# Editing an antibody Fv against a thioredoxin-like protein

The target is a bacterial thioredoxin-like fold domain-containing protein.

Target sequence: MLTVRILGPGCVSCNRLHKTLIDILDELGLAADVENIHDLDEIWRHGVMMTPALVINGETKSAGRLPTPAQIKEWLQTAAAQSSG

Starting binder, numbered sequentially along each chain: VH: DVQLQESGPSLVKPSQTLSLTCSVTGDSITSGSWSWIRKFPGNRLEYMGYVDIDGKPYYNPSLKSRISITRDTSKNQYYLDLNSVTTEDTATYYCANLNKDYWGQGTLVTVSA VL: DIVLTQSPATLSVTPGNSVSLSCRASQSVSKYLHWYQQKSHESPRLLIKFASRSVSGIPSRFSGSGSGTDFTLSINSVETEDFGMYFCQQGAFHHLTFGGGTKLEIK

Computed backbone of the complex, before any changes:
């Protein structure tokens, strides 16, 4: 199962990213554990210095700017293929 | 004890690339995120970017087309390359780990013809 | 970008007196605001994290308050070693930005 974490202070951008992510997961038919992370100490433990940040299966894919839906789709498809073997 | 030390040229000509090295001792550069920050004449600070624990760089958008931050884990070093410099890039450059409040001493780089 | 505006630009104080330094953010940063000190010929050091959390090794005369857009660093009974530059910095929002700084100097 994919893990997806959205790191940031819970601003409008973080919420939009979350909704975009859910929509893409539904489009692709992928199951994922999606969570918003707002705690800065926890964000620091991920080593992220810029938000909003998107972390898929423990790997930071973007930070400081919102990725495009096309980028998100590509990253999720790649991560799902790696998980399936 | 963790020590960060910047090294590189103190003088760079306009249009050239400014290249700096940060040497880290006492901690592994794979254990956290490592930043470059500069202080201009007049005491203004600018965050330039960082390299994360996976070696992926993240940049200040104002510098995006000119900046590269990379690392060499075998040497425990990370690097700044700033392309096409102008006199407005004259500053003291710091390497830092902000999560642990580690800072280098800073190195003054002057961009002048 | 989030702009951090510090005031005053320069603050003159007699040692022993107390002062407050202001940082205003152009949009809410919640409590994700940190304070740094930089003395002449030294690197910055962290004084206060997350608006009001103390940092190990920093004298208790330093304290922080605020949330959202308005933040204050307070120094009770300023000592001669406290003179220098003070910067606020917002963390984790978009990319990191610093305030323009307040110079604390002897009156």
């Amino acid at each position: 199962m994919l893990t997806v974490r959205i790191l940031g202070p819970g601003c409008v951008s973080c919420n939009r990213l979350h909704k975009t992510l859910i929509d893409i997961l539904d489009e692709l038919g992928l199951a994922a554990d999606v969570e918003n992370i707002h705690d800065l100490d926890e964000i620091w433990r991920h080593g992220v210095m810029m938000t909003p940040a998107l972390v898929i299966n423990g790997e930071t894919k973007s930070a400081g700017r919102l990725p495009t839906p096309a980028q998100i789709k590509e990253w999720l498809q790649t991560a799902a293929a790696q998980s399936s073997g | 004890d963790v020590q960060l030390q910047e090294s590189g040229p103190s003088l760079v000509k306009p249009s050239q690339t400014l290249s700096l090295t940060c040497s880290v001792t006492g901690d592994s550069i794979t254990s956290g995120s490592w930043s470059w920050i500069r202080k201009f004449p007049g005491n203004r600070l600018e965050y330039m970017g960082y390299v994360d624990i996976d070696g992926k760089p993240y940049y200040n958008p104002s510098l995006k087309s000119r900046i590269s931050i990379t690392r060499d884990t075998s040497k425990n070093q990370y690097y700044l390359d700033l392309n096409s410099v102008t006199t407005e890039d004259t500053a003291t450059y710091y390497c830092a780990n902000l999560n642990k409040d580690y800072w280098g001493q800073g190195t003054l780089v002057t961009v002048s013809a | 970008d989030i702009v951090l505006t510090q005031s005053p630009a320069t603050l003159s104080v007699t040692p022993g007196n107390s002062v407050s330094l202001s940082c205003r953010a152009s949009q809410s940063v919640s409590k994700y605001l940190h304070w740094y000190q930089q003395k002449s010929h030294e690197s910055p050091r962290l004084l206060i994290k997350f608006a009001s959390r103390s940092v190990s090794g920093i004298p208790s005369r330093f304290s922080g308050s605020g949330s959202g857009t308005d933040f204050t660093l307070s120094i009770n009974s300023v000592e001669t070693e406290d003179f220098g530059m003070y910067f606020c910095q917002q963390g984790a929002f978009h990319h990191l930005t610093f305030g323009g700084g307040t110079k604390l100097e002897i009156k």

All complexes here are computed models, and all binding outcomes are predictions rather than measurements.

## Round 1: VH Y58R and VH N99I

Problem: What happens with Y58R in CDR-H2 and N99I in CDR-H3?

Solution: The pair is expected to reduce affinity, so the starting design remains the baseline. VH Y58 rests against target S62, and VH N99 against target M49. The edited binder cannot be placed reliably, so contacts cannot explain the loss.

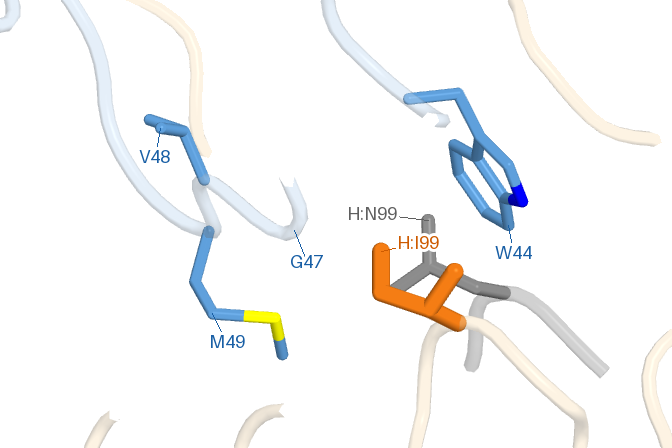
VH N99I near target W44, G47 and M49, with the old side chain gray, the new one orange and target residues blue. In every panel, a dashed line is a polar contact in that particular model; the description keeps to bonds found in a majority of the models.

## Round 2: VH K56Y and VL H94L

Problem: How do K56Y in CDR-H2 and H94L in CDR-L3 fare?

Solution: Predicted affinity is about the same, and neither is kept. VH position 56 trades a hydrogen bond to the target K61 backbone for packing against target Q71. VL L94 meets target P52, R65 and L66, whereas histidine only grazes the surface. The added packing brings no net advantage.

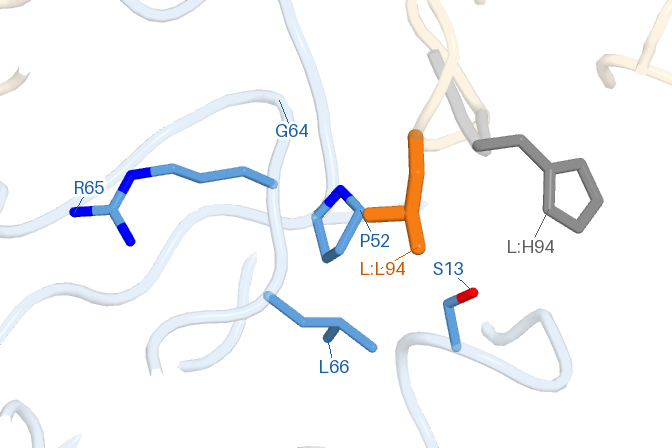
VL H94L near target P52, R65 and L66, with the old binder overlaid on the new pose.

## Round 3: VH D54W and VL H94G

Problem: What follows from D54W in CDR-H2 with H94G in CDR-L3?

Solution: These edits are expected to enhance affinity, and both enter the baseline. VH W54 lies against target E59, which the like-charged aspartate hardly reaches. VL G94 forms a backbone-to-backbone hydrogen bond with target T51, perhaps allowed by glycine's flexibility. Either edit could drive the gain.

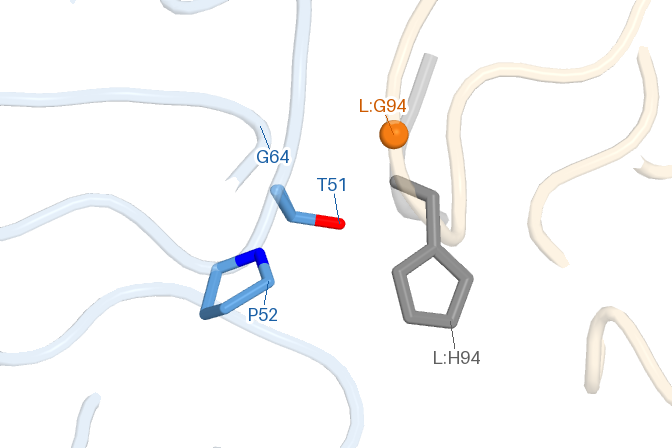
VL H94G with target T51, P52 and G64.

## Round 4: VL L96V

Problem: Does shortening a CDR-L3 side chain through L96V matter?

Solution: Little change in affinity is expected, so leucine stays. Both side chains contact target M49, suggesting that a smaller hydrophobic group suffices here.

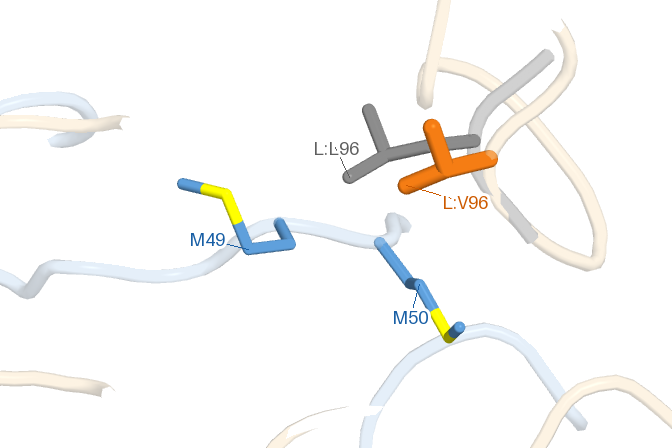
VL L96V beside target M49 and M50.

## Round 5: VH Y58L and VL H34N

Problem: What do Y58L in CDR-H2 and H34N in CDR-L1 do together?

Solution: They are expected to reduce affinity and are dropped. VH Y58 covers target M50, S62 and A63, while leucine keeps M50 and exchanges the others for R65. VL N34 only brushes target W44, where histidine sits snugly. Lost packing at either site may be responsible.

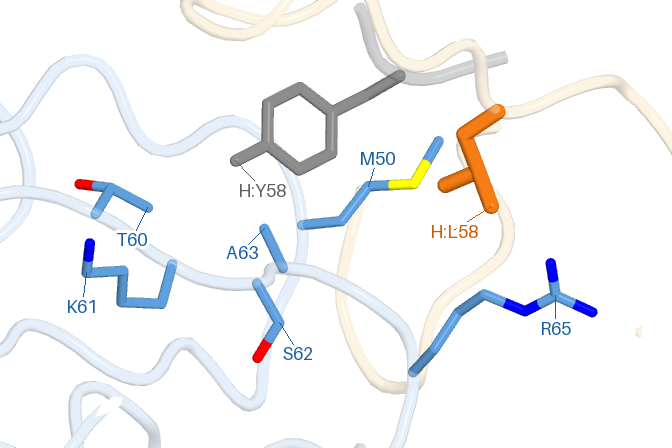
VH Y58L among target M50, S62, A63 and R65.

## Round 6: VH N99I and VL S30T

Problem: How does N99I in CDR-H3 behave alongside S30T in CDR-L1?

Solution: Enhanced affinity is expected, and both are carried forward. VH I99 gives up asparagine's hydrogen bonds to target W44, but retains packing on W44 and G47 and adds M49. VL T30 settles against target P9, which serine scarcely meets. Both plausibly suit these nonpolar surfaces, which casts suspicion on VH Y58R in round 1.

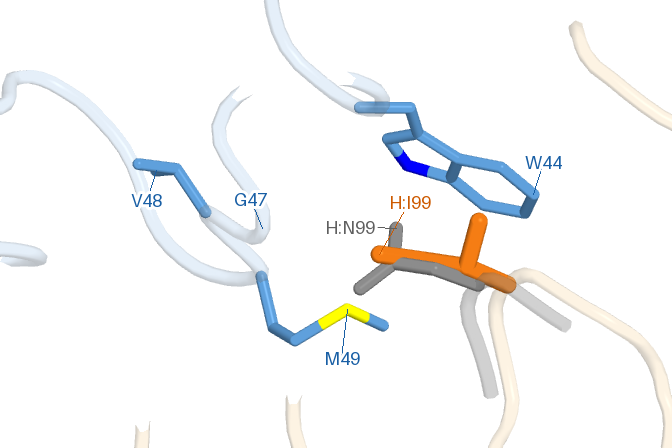
VH N99I with target W44, G47 and M49.

## Round 7: VL L96T

Problem: What if L96T puts a polar side chain in CDR-L3?

Solution: Affinity is predicted to hold roughly steady, and the baseline stands. Threonine replaces packing against target M49 with a hydrogen bond to its backbone, apparently an even trade.

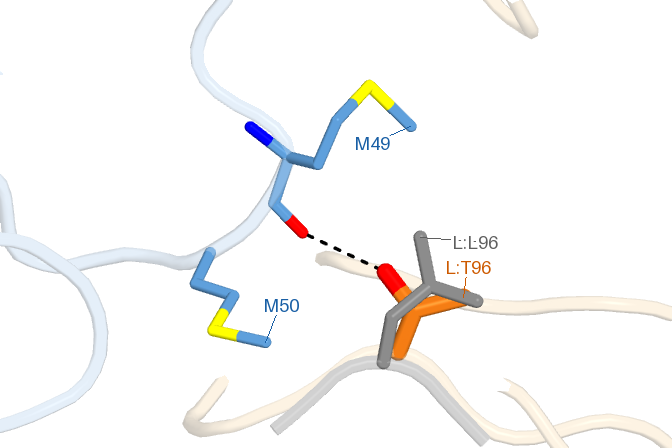
VL L96T beside target M49 and M50.

## Round 8: VH L98P and VL R53G

Problem: What comes of L98P in CDR-H3 with R53G in CDR-L2?

Solution: This combination is expected to reduce affinity and is discarded. VH P98 loses most of leucine's contact with target M49, and VL R53G removes a salt bridge to target D41. The bond between VL G94 and target T51 also disappears. Any of these losses could contribute.

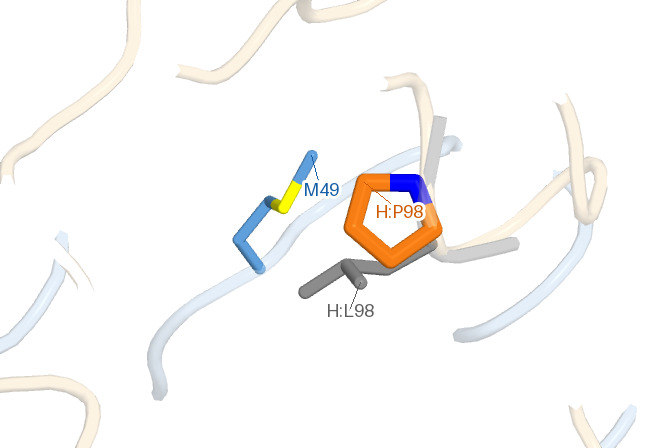
VH L98P next to target M49.

## Round 9: VH S33T and VH Y50L

Problem: How does the binder respond to S33T in CDR-H1 and Y50L in CDR-H2?

Solution: Expected affinity falls, so neither is retained. VH T33 lacks serine's hydrogen bond to the target G47 backbone. VH L50 reaches target M49 alone, whereas tyrosine spans M49 and M50. Framework VH Y47 also leaves target M50, suggesting a looser fit around these methionines.

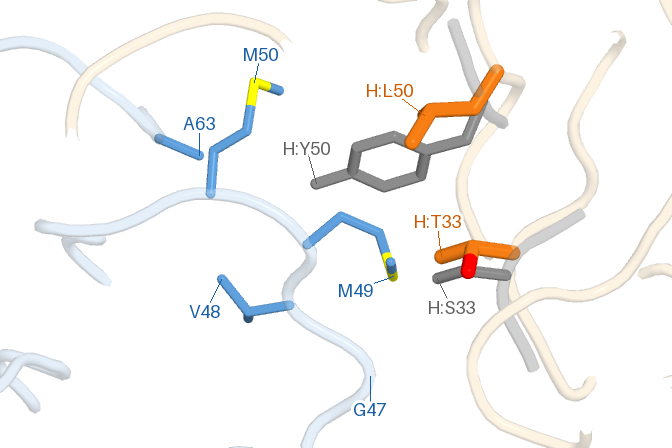
VH Y50L and VH S33T around target G47, M49 and M50.

## Round 10: VH K56D and VL Y32D

Problem: What is the effect of K56D in CDR-H2 and Y32D in CDR-L1?

Solution: The edits are expected to reduce affinity sharply, and the baseline is unchanged. VH K56 hydrogen-bonds to the target T60 backbone, while VL Y32 lies against target P9, L40 and I43. Neither aspartate keeps a stable contact, and the binder shifts. Short, charged side chains probably suit neither that hydrophobic patch nor the neighborhood of target E59.

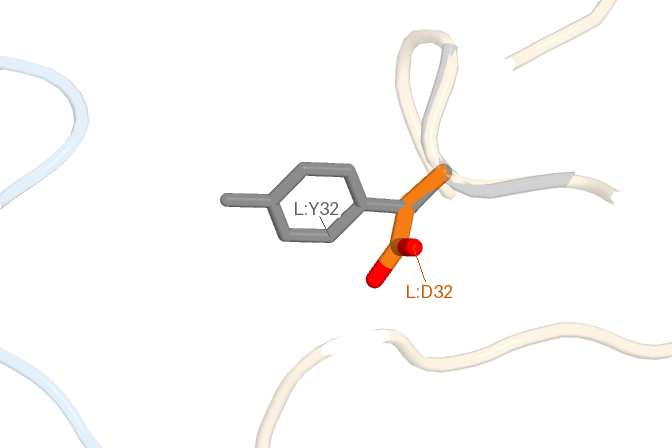
VL Y32D, with the old binder overlaid on the new pose and no target residue close enough to draw.

## Round 11: VL F50L

Problem: What does F50L in CDR-L2 do alone?

Solution: It is expected to enhance affinity and joins the baseline. Leucine keeps contact with target L40 but gives up W44, while VH S33 gains packing against target G47. These contacts do not clearly explain the improvement.

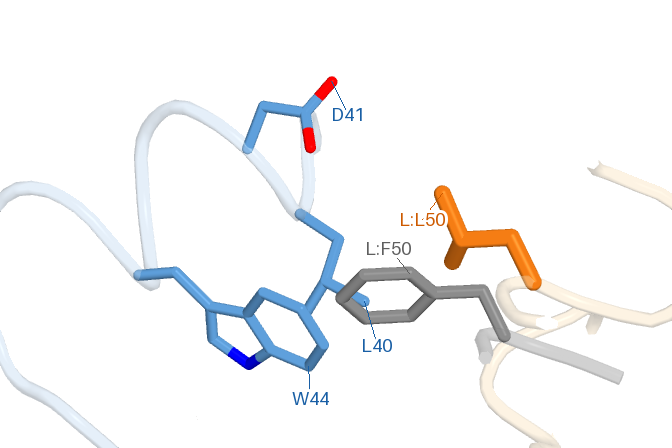
VL F50L near target L40, D41 and W44.

## Round 12: VH L98I and VL L50F

Problem: What happens when L98I in CDR-H3 accompanies L50F in CDR-L2?

Solution: Reduced affinity is expected, so both leucines stay. VH I98 still contacts target M49, and VL F50 regains target W44. However, VH Y50 loses its hydrogen bond to the target M49 backbone, and VL K49 its salt bridge to target D41. The result agrees with round 11, though isoleucine's share is unknown.

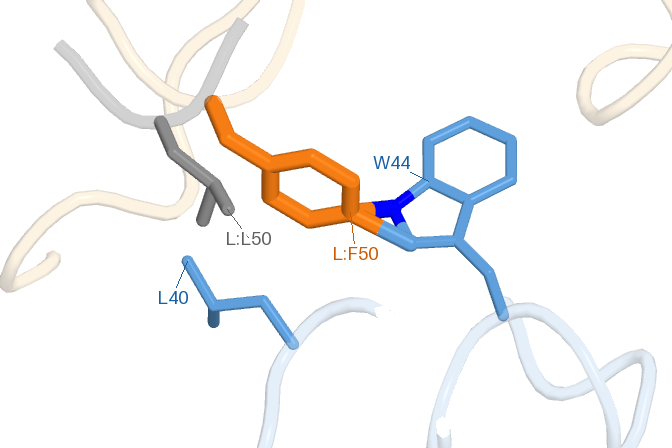
VL L50F beside target L40 and W44.

## Round 13: VL H34N and VL L50F

Problem: How does L50F in CDR-L2 fare with H34N in CDR-L1?

Solution: Together they are expected to enhance affinity, and the baseline takes both. VL N34 maintains contact with target W44, while VL F50 extends beyond target L40 to D41 and W44. VL Y32 leaves target P9, packs against target W44, and hydrogen-bonds to it and to the target M49 backbone. Each edit appears in an earlier unfavorable pair, so they may depend on each other, with the smaller asparagine making room for the rings.

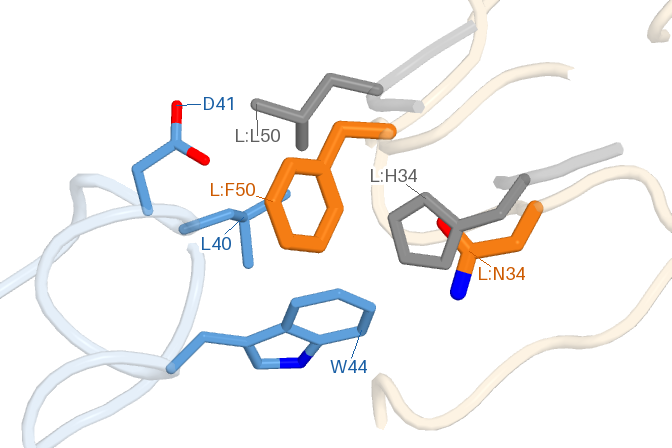
VL L50F and VL H34N around target L40, D41 and W44.

## Round 14: VH K56H

Problem: Does K56H in CDR-H2 make a difference?

Solution: No appreciable change in affinity is predicted, and lysine remains. Histidine hydrogen-bonds to target E59 instead of the T60 backbone and removes a close like-charge pairing with target K61, without evident benefit.

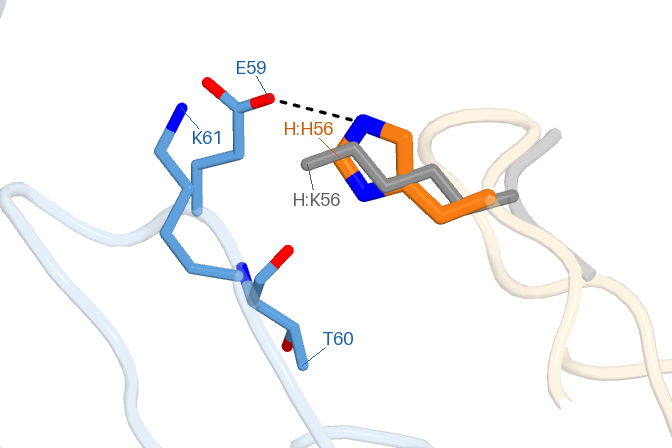
VH K56H near target E59, T60 and K61.

## Round 15: VL T30V and VL F50L

Problem: What results from T30V in CDR-L1 with F50L in CDR-L2?

Solution: A large reduction in affinity is expected, so neither is adopted. VL V30 preserves contact with target P9, but VL L50 loses target D41 and W44. VL Y32 returns to target P9, abandoning W44 and the M49 backbone. The contrast with round 11 suggests that leucine suits VL H34 and phenylalanine suits VL N34, although valine may also contribute.

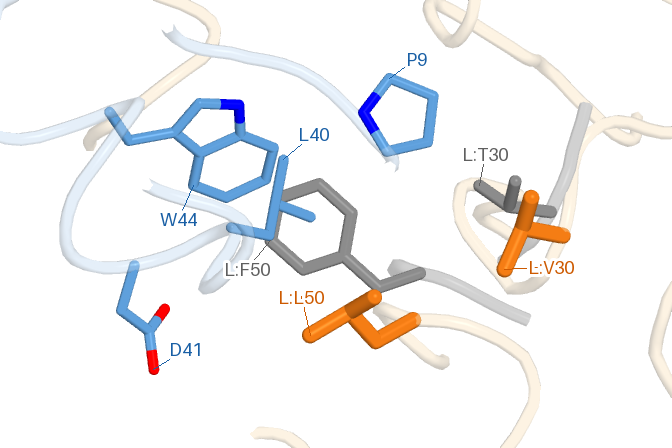
VL F50L and VL T30V with target P9, L40, D41 and W44.

## The final design

The round 13 design is the best overall, with predicted affinity far above the start. It carries VH D54W and N99I, plus VL S30T, H34N and H94G.

Final sequence: VH: DVQLQESGPSLVKPSQTLSLTCSVTGDSITSGSWSWIRKFPGNRLEYMGYVDIWGKPYYNPSLKSRISITRDTSKNQYYLDLNSVTTEDTATYYCANLIKDYWGQGTLVTVSA VL: DIVLTQSPATLSVTPGNSVSLSCRASQSVTKYLNWYQQKSHESPRLLIKFASRSVSGIPSRFSGSGSGTDFTLSINSVETEDFGMYFCQQGAFGHLTFGGGTKLEIK

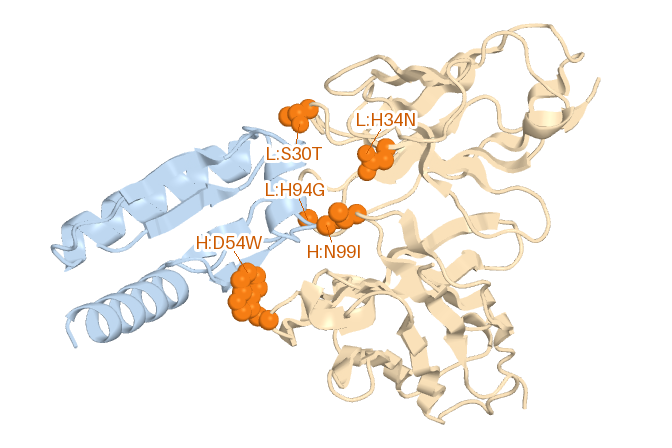
The whole final complex, with the target pale blue, the binder pale orange and side chains that differ from the start as orange spheres.

## What this target wants

The predictions favor hydrophobic and aromatic cover for target M49 and M50, supplied by VH Y47, Y50, L98 and I99 and VL L96. Around target L40 and W44, they favor aromatic VL Y32 and F50 together with the compact VL N34.

Polar contacts complete the fit. Positive VL K49 and R53 face the acidic patch at target D39 and D41, small VH S33 bonds to target G47, and the backbones of VL G91, A92 and G94 engage target T51. Aromatic VH W54 and Y58 cover the target strand from E59 to A63.

VL position 96 tolerates valine or threonine, and VH position 56 tolerates histidine. Paired edits argue against aspartate at VL 32 or VH 56, proline at VH 98, and removing VL R53 or the rings at VH 50 and 58. Avoid choosing VL position 50 in isolation, because its predicted preference appears to depend on its neighbors.